Q: What is the target, and where does the binder sit?

A: It is a cell wall hydrolase from Alphaproteobacteria, and the site is mostly loops, with some strand and helix residues. Every structure and outcome here is computed, and none has been confirmed by experiment.

Q: Here is the target: MKFKTKLQLAAIGLLFMAHLGAWLYWKHNVEWAARVAWGEARGEPDDGMHAVLNVMMNRKRDPRFPDSLSGVARQPYQFSANNRNDPNKPKLDAVSDKDPQFRRAQWLATFAQMGLLWDITDGATFYHSKGIERPEFLADAEVSAIIGSHVFYVDDQN

And here is the starting minibinder, of 63 residues: MDDDYDIEEFEKTLTEKQKDEFELFVFKKVGKEDPESSLSYQVSPKALKKISDEFIEEQKKKQ

Predicted structure:
């Protein structure tokens, strides 16, 4: 095999590996965003999972947080459904494409990854369930939306 | 650096028993009264650093 032909094959191989790597990274971001949004809001009415994904998108653009959806979604203690001992964690790990709400979460997360999921939370970066009192670190934060059983907040100080 | 708190590096310094205790400690700090509840909560990175520091001080008192 001529030297020039070996270089061409190596270049094709590197381009293939680069595209495969980019595709896997893209799928990794969508998968984790969908899985955590499902874990947090799968039973919420209306736009519950949409709003959770909006918080992930707002965090991704905020320097206090990781710069990818998977990084944001997997950040420890930031989405309690993904905590190691949370009652939702086993379900979050086990859910598959057979679940209609998980398929919906995957579609919403795909739009979020593309930057096409419009923000219904008015810029929120935090939320909690209505059944929990406002945490101290949100004492001065502004409520920006109430969607389903969650209260959403804009805060740039914490 | 002052703003370089990393929860994952912090958790690597804990035993498996301490990781479970830390999760419960976080629950109490954010006002989650029932650890068996599926209710959602979030903790800012700044608040989490404060909680981590308090946890370590409490662990030292057990010795």

How do they meet?

A: The binder's first two helices lie against the target's P76, Y77, R84 and N85, while a binder loop runs along target residues F126 to S129. Each design is made from, and compared with, the best so far, called the template.

Q: True or false: Y41F/Q42N costs some predicted binding.

A: False; predicted binding is retained, without a gain, so the template stays. Lacking the hydroxyl, binder F41 loses the hydrogen bond to target N83 and rests against I132. The shorter binder N42 still bonds to the backbone of target Q78 and Y127, but now only touches R59.

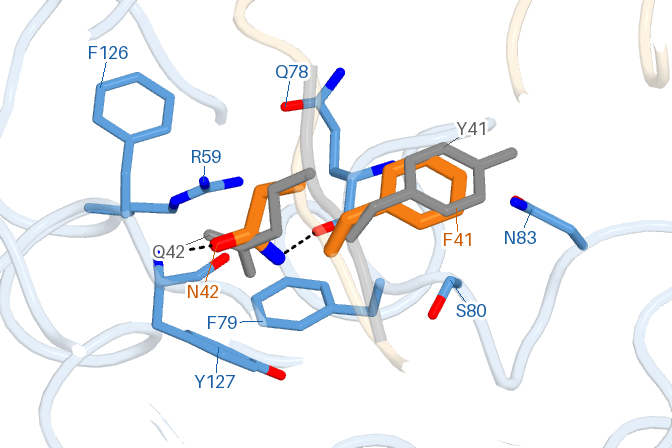
Y41F/Q42N near target R59, Q78, N83 and Y127, with old side chains gray, new ones orange and target residues blue. Here and below, any dashes link polar atoms that lie close in one sampled model; some don't hold up in repeat predictions, and the text doesn't count them.

Q: Any binding penalty from P45M?

A: None; it's a predicted bonus, and M45 joins the template. The proline touches target F65, whereas methionine lies against Q75 and Q78, and binder S44 gains a hydrogen bond to target N158. A longer, flexible side chain may fit this surface better.

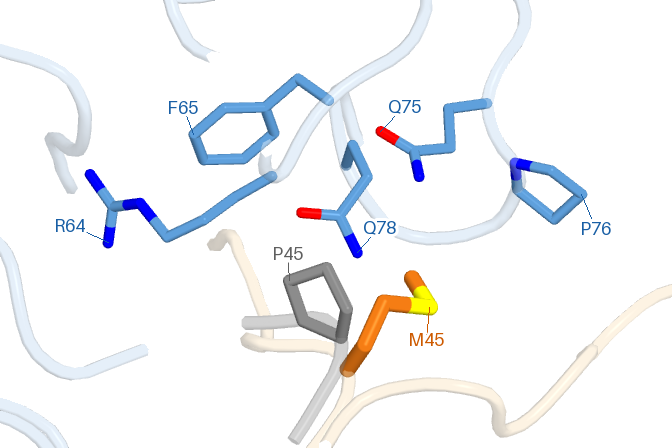
P45M with target F65, Q75 and Q78.

Q: How does E11S affect recognition of the target?

A: Predicted recognition suffers. E11, in the binder's first helix, hydrogen-bonds to target Y77. Serine hardly reaches that ring, so it is probably too short.

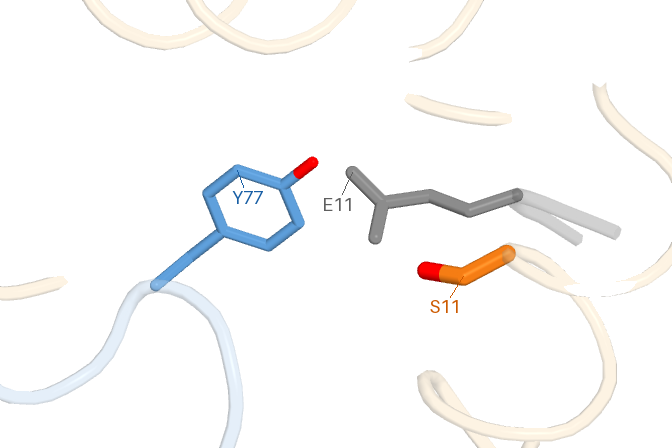
E11S beside target Y77.

Q: Does E23H make it bind better?

A: No, it is predicted to bind worse. In the binder's second helix, E23 lies against target Y77 and N83 and hydrogen-bonds to N85. Histidine bonds instead to Y77 and the R84 backbone, while binder V43 loses a backbone bond to target Y77. The ring may disturb the local fit.

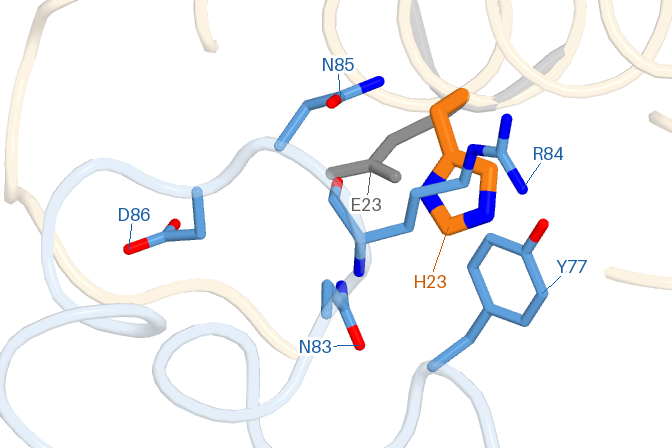
E23H among target Y77, N83, R84 and N85.

Q: Is E23Q/L39Q better or worse than the template?

A: Worse, in predicted binding. Binder Q23 still bonds to target N85 but leaves Y77. In the binder's loop, Q39 keeps leucine's contacts with target S129 and I132 but loses G131. This design cannot apportion the blame.

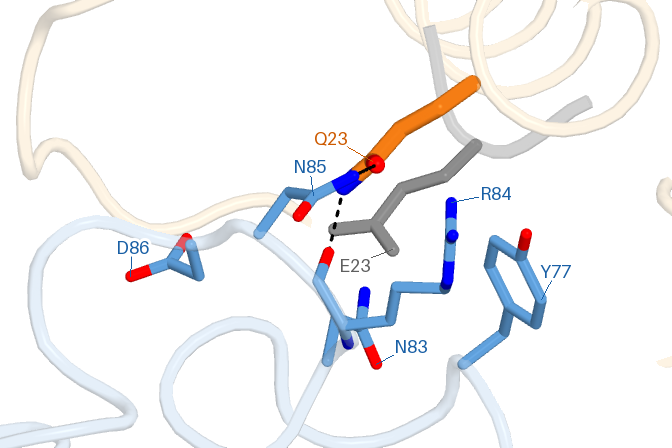
E23Q with target Y77, R84 and N85.

Q: True or false: L24A costs some predicted binding.

A: True, modelled binding is lost. Neither residue has a lasting target contact, so direct contacts don't explain it. Leucine may support the binder's own fold from the second helix.

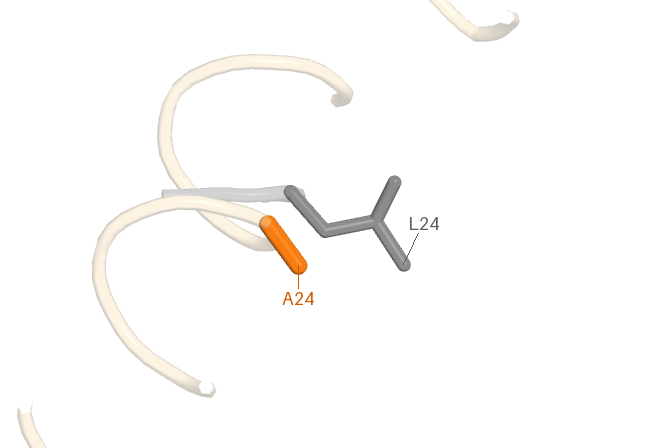
L24A, with no target residue near enough to draw.

Q: Any penalty from V26Y?

A: Yes, a large predicted penalty. Both side chains touch target Y77, and tyrosine adds a bond to its backbone. However, along the same binder helix, K19, D20 and E23 lose contacts with target R84, N85 and Y77 respectively, suggesting that the bulky ring displaces its neighbours.

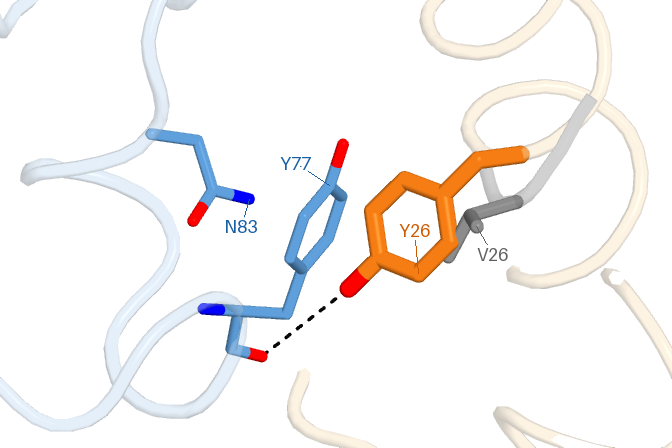
V26Y beside target Y77 and N83.

Q: What does D20S/Y41K do to recognition?

A: It suffers in the prediction. Binder S20 gives up aspartate's salt bridge to target R84 and hydrogen bond to N85. Binder K41 keeps the backbone bond to target S80, but loses tyrosine's packing there and its bond to N83. Either edit could be responsible.

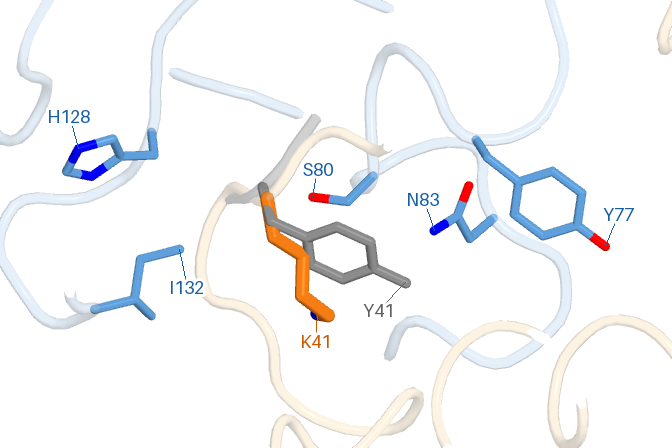
Y41K near target S80, N83 and I132.

Q: Does E23D improve binding?

A: No, computed binding falls. Binder D23 forms a salt bridge with target R84 and hydrogen bonds with Y77 and N85, yet loses glutamate's packing. Close fit may matter more here than added polar contacts.

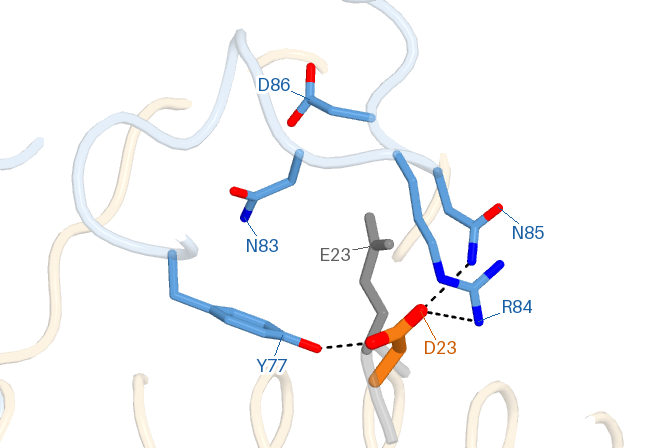
E23D among target Y77, R84 and N85.

Q: Tell me whether F22L leaves binding better or worse.

A: Worse, by prediction. Leucine still touches target Y77 from the second helix, while binder S44 loses its hold on target N158. An aromatic ring may seat against tyrosine better, though the contacts don't settle this.

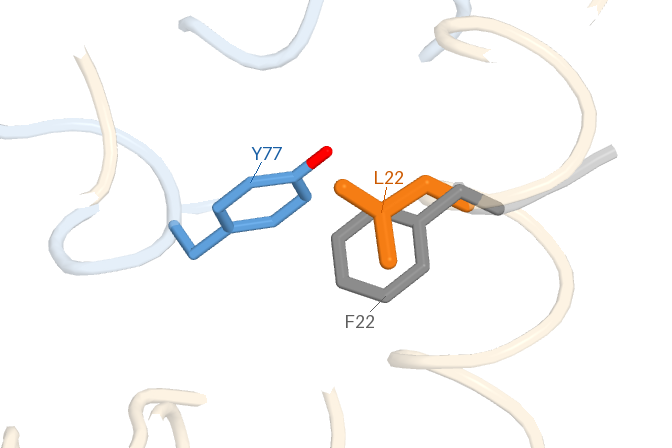
F22L beside target Y77.

Q: True or false: Q42D costs some predicted binding.

A: True, and the predicted loss is large. Binder Q42 hydrogen-bonds to target R59 and the backbone of Q78 and Y127. With aspartate, the binder cannot be placed reliably. A carboxylate lacks the amide's hydrogen bond donor and may be costly to bury, even near arginine.

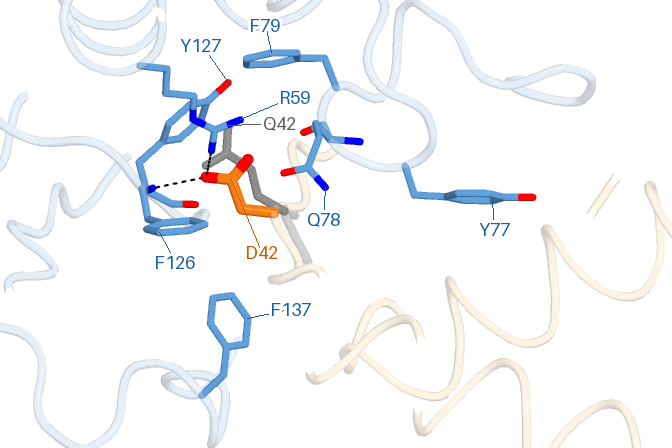
Q42D with target R59, Q78 and Y127.

Q: Any penalty from Q42F?

A: Yes, a heavy one in the prediction, with no dependable arrangement of the complex. Phenylalanine cannot replace glutamine's side-chain hydrogen bonds and is probably too bulky for the space by target Q78 and F126.

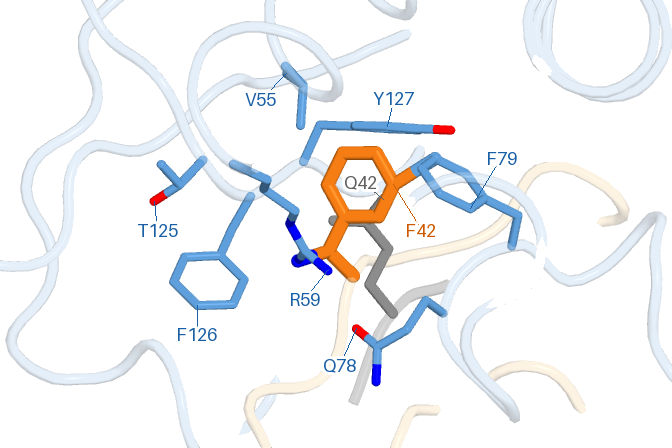
Q42F with target R59, Q78, F126 and Y127.

Q: How does E23Q alone affect recognition?

A: Modelled recognition suffers, so this edit is harmful even without L39Q. Binder Q23 keeps a hydrogen bond to target N85 but no longer nestles against Y77, N83 and N85, again hinting that packing matters.

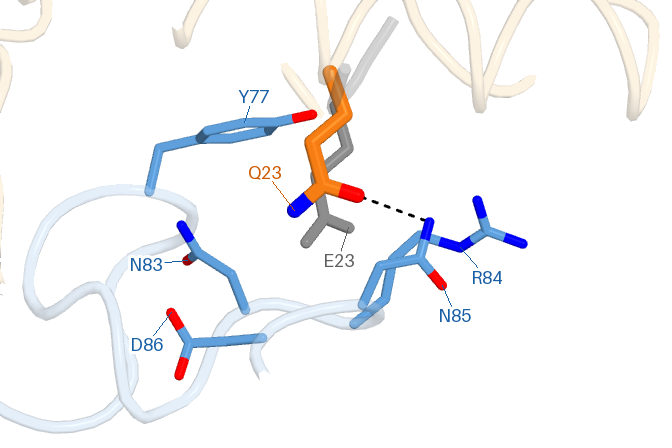
E23Q among target Y77, N83 and N85.

Q: Does Y41K/S44T make it bind better?

A: No, it is predicted to bind far worse. In the template, binder Y41 meets target S80 and N83, and binder S44 meets target F126, F137 and N158. The new complex is too uncertain to read contacts from. Threonine's extra methyl might crowd its site, but neither edit is isolated.

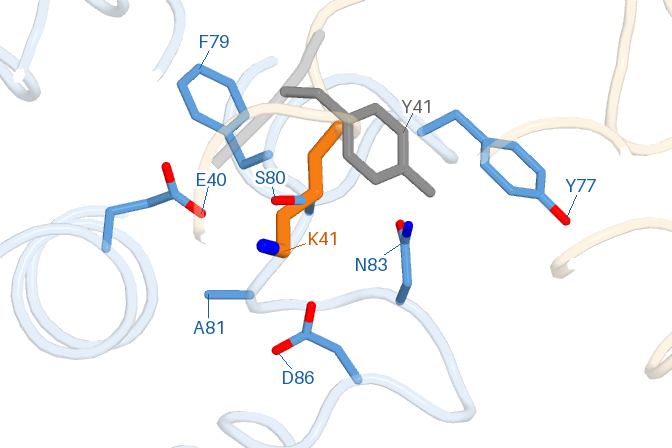
Y41K laid onto the template's pose, near target Y77, S80 and N83.

Q: Is S44G better or worse than the template?

A: Worse, in computed binding. Glycine largely gives up serine's contacts with target F126, F137 and N158, including the hydrogen bond to N158. It may also loosen the binder's loop.

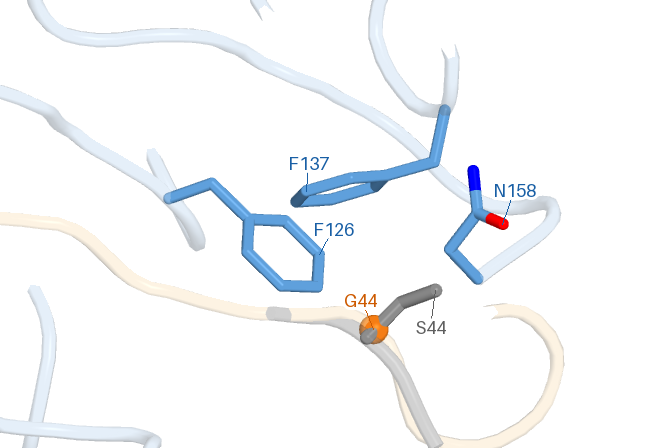
S44G beside target F126, F137 and N158.

Q: True or false: D20K costs some predicted binding.

A: True, predicted binding drops. Binder D20 pairs with target R84 and bonds to N85, whereas lysine only grazes R84. A positive charge probably suits that arginine poorly.

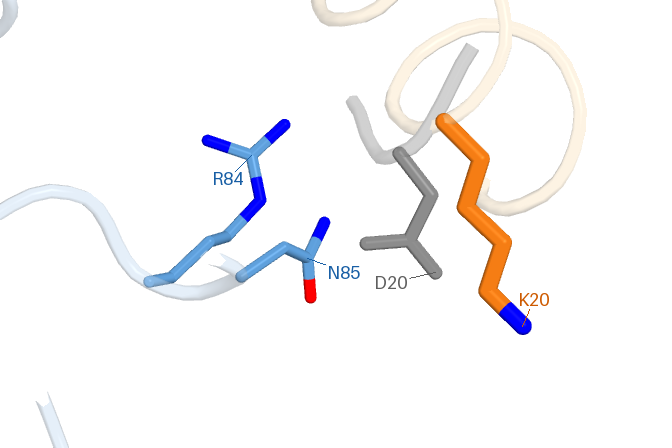
D20K beside target R84 and N85.

Q: Any penalty from F27D/Q42N?

A: None; it's a predicted bonus, and both edits enter the template. Binder F27 has no steady target contact, and D27 only brushes target N83. Binder N42 loses the hydrogen bond to target R59, keeps those to the Q78 and Y127 backbone, and adds a backbone pairing with Y127. Neither edit can be credited alone.

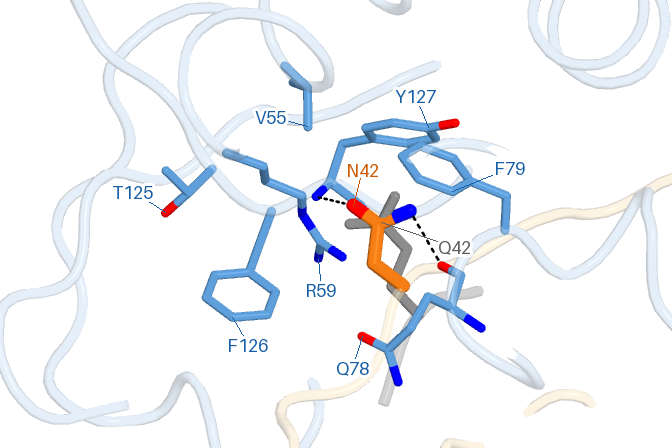
Q42N with target R59, Q78, F126 and Y127.

Q: What does E23V do to recognition?

A: Predicted recognition improves, and V23 is kept. In this template, binder E23 bonds to the backbone of target R84, N85 and D86. Valine gives those bonds up but still sits against Y77 and R84, while binder S44 and K46 gain contacts with target N158. A compact nonpolar group may provide packing without the cost of burying a charge.

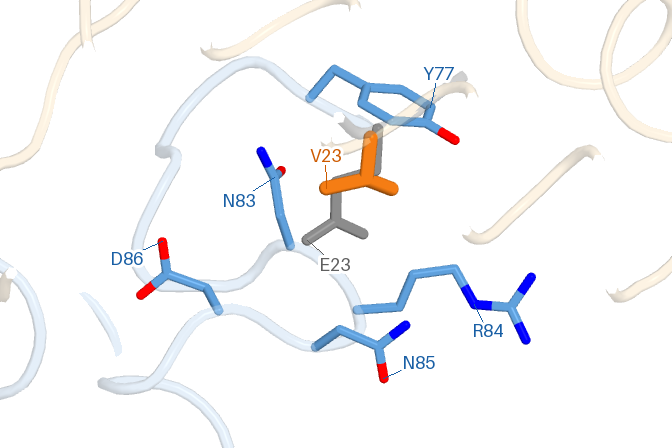
E23V among target Y77, R84, N85 and D86.

Q: Which design is best overall?

A: The one carrying E23V/F27D/Q42N/P45M, which has a confidently modelled interface and is predicted to bind far better than the start: MDDDYDIEEFEKTLTEKQKDEFVLFVDKKVGKEDPESSLSYNVSMKALKKISDEFIEEQKKKQ

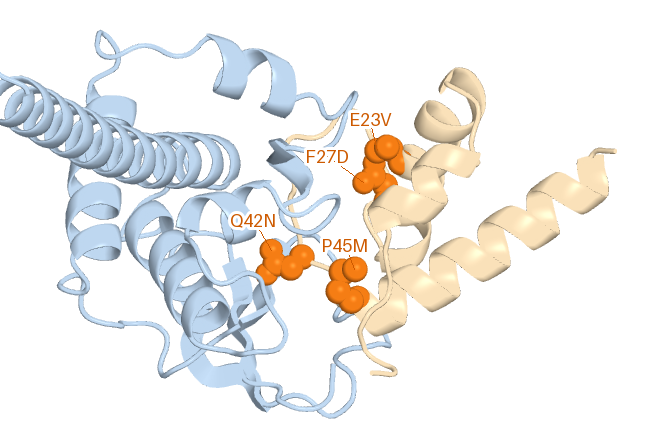
The final complex, with the target pale blue, the binder pale orange and the changed side chains as orange spheres.

Q: So what does this target want from a binder?

A: Around target Y77, the predictions favor a long hydrogen-bonding side chain at binder E11, an aromatic ring at F22, and compact valines at 23 and 26. They also favor an acid at binder position 20, facing target R84.

In the binder's loop, they favor an amide at 42 to bond with the backbone of target Q78 and Y127, and serine at 44, followed by methionine at 45. Binder position 41 appears to suit an aromatic ring, and D27 is supported only together with N42. Binder L24 is worth keeping despite lacking steady target contact.

The predictions argue most strongly against aspartate or phenylalanine at binder position 42, tyrosine at 26, and Y41K/S44T. They also disfavor lysine at 20 and histidine, glutamine or aspartate at 23.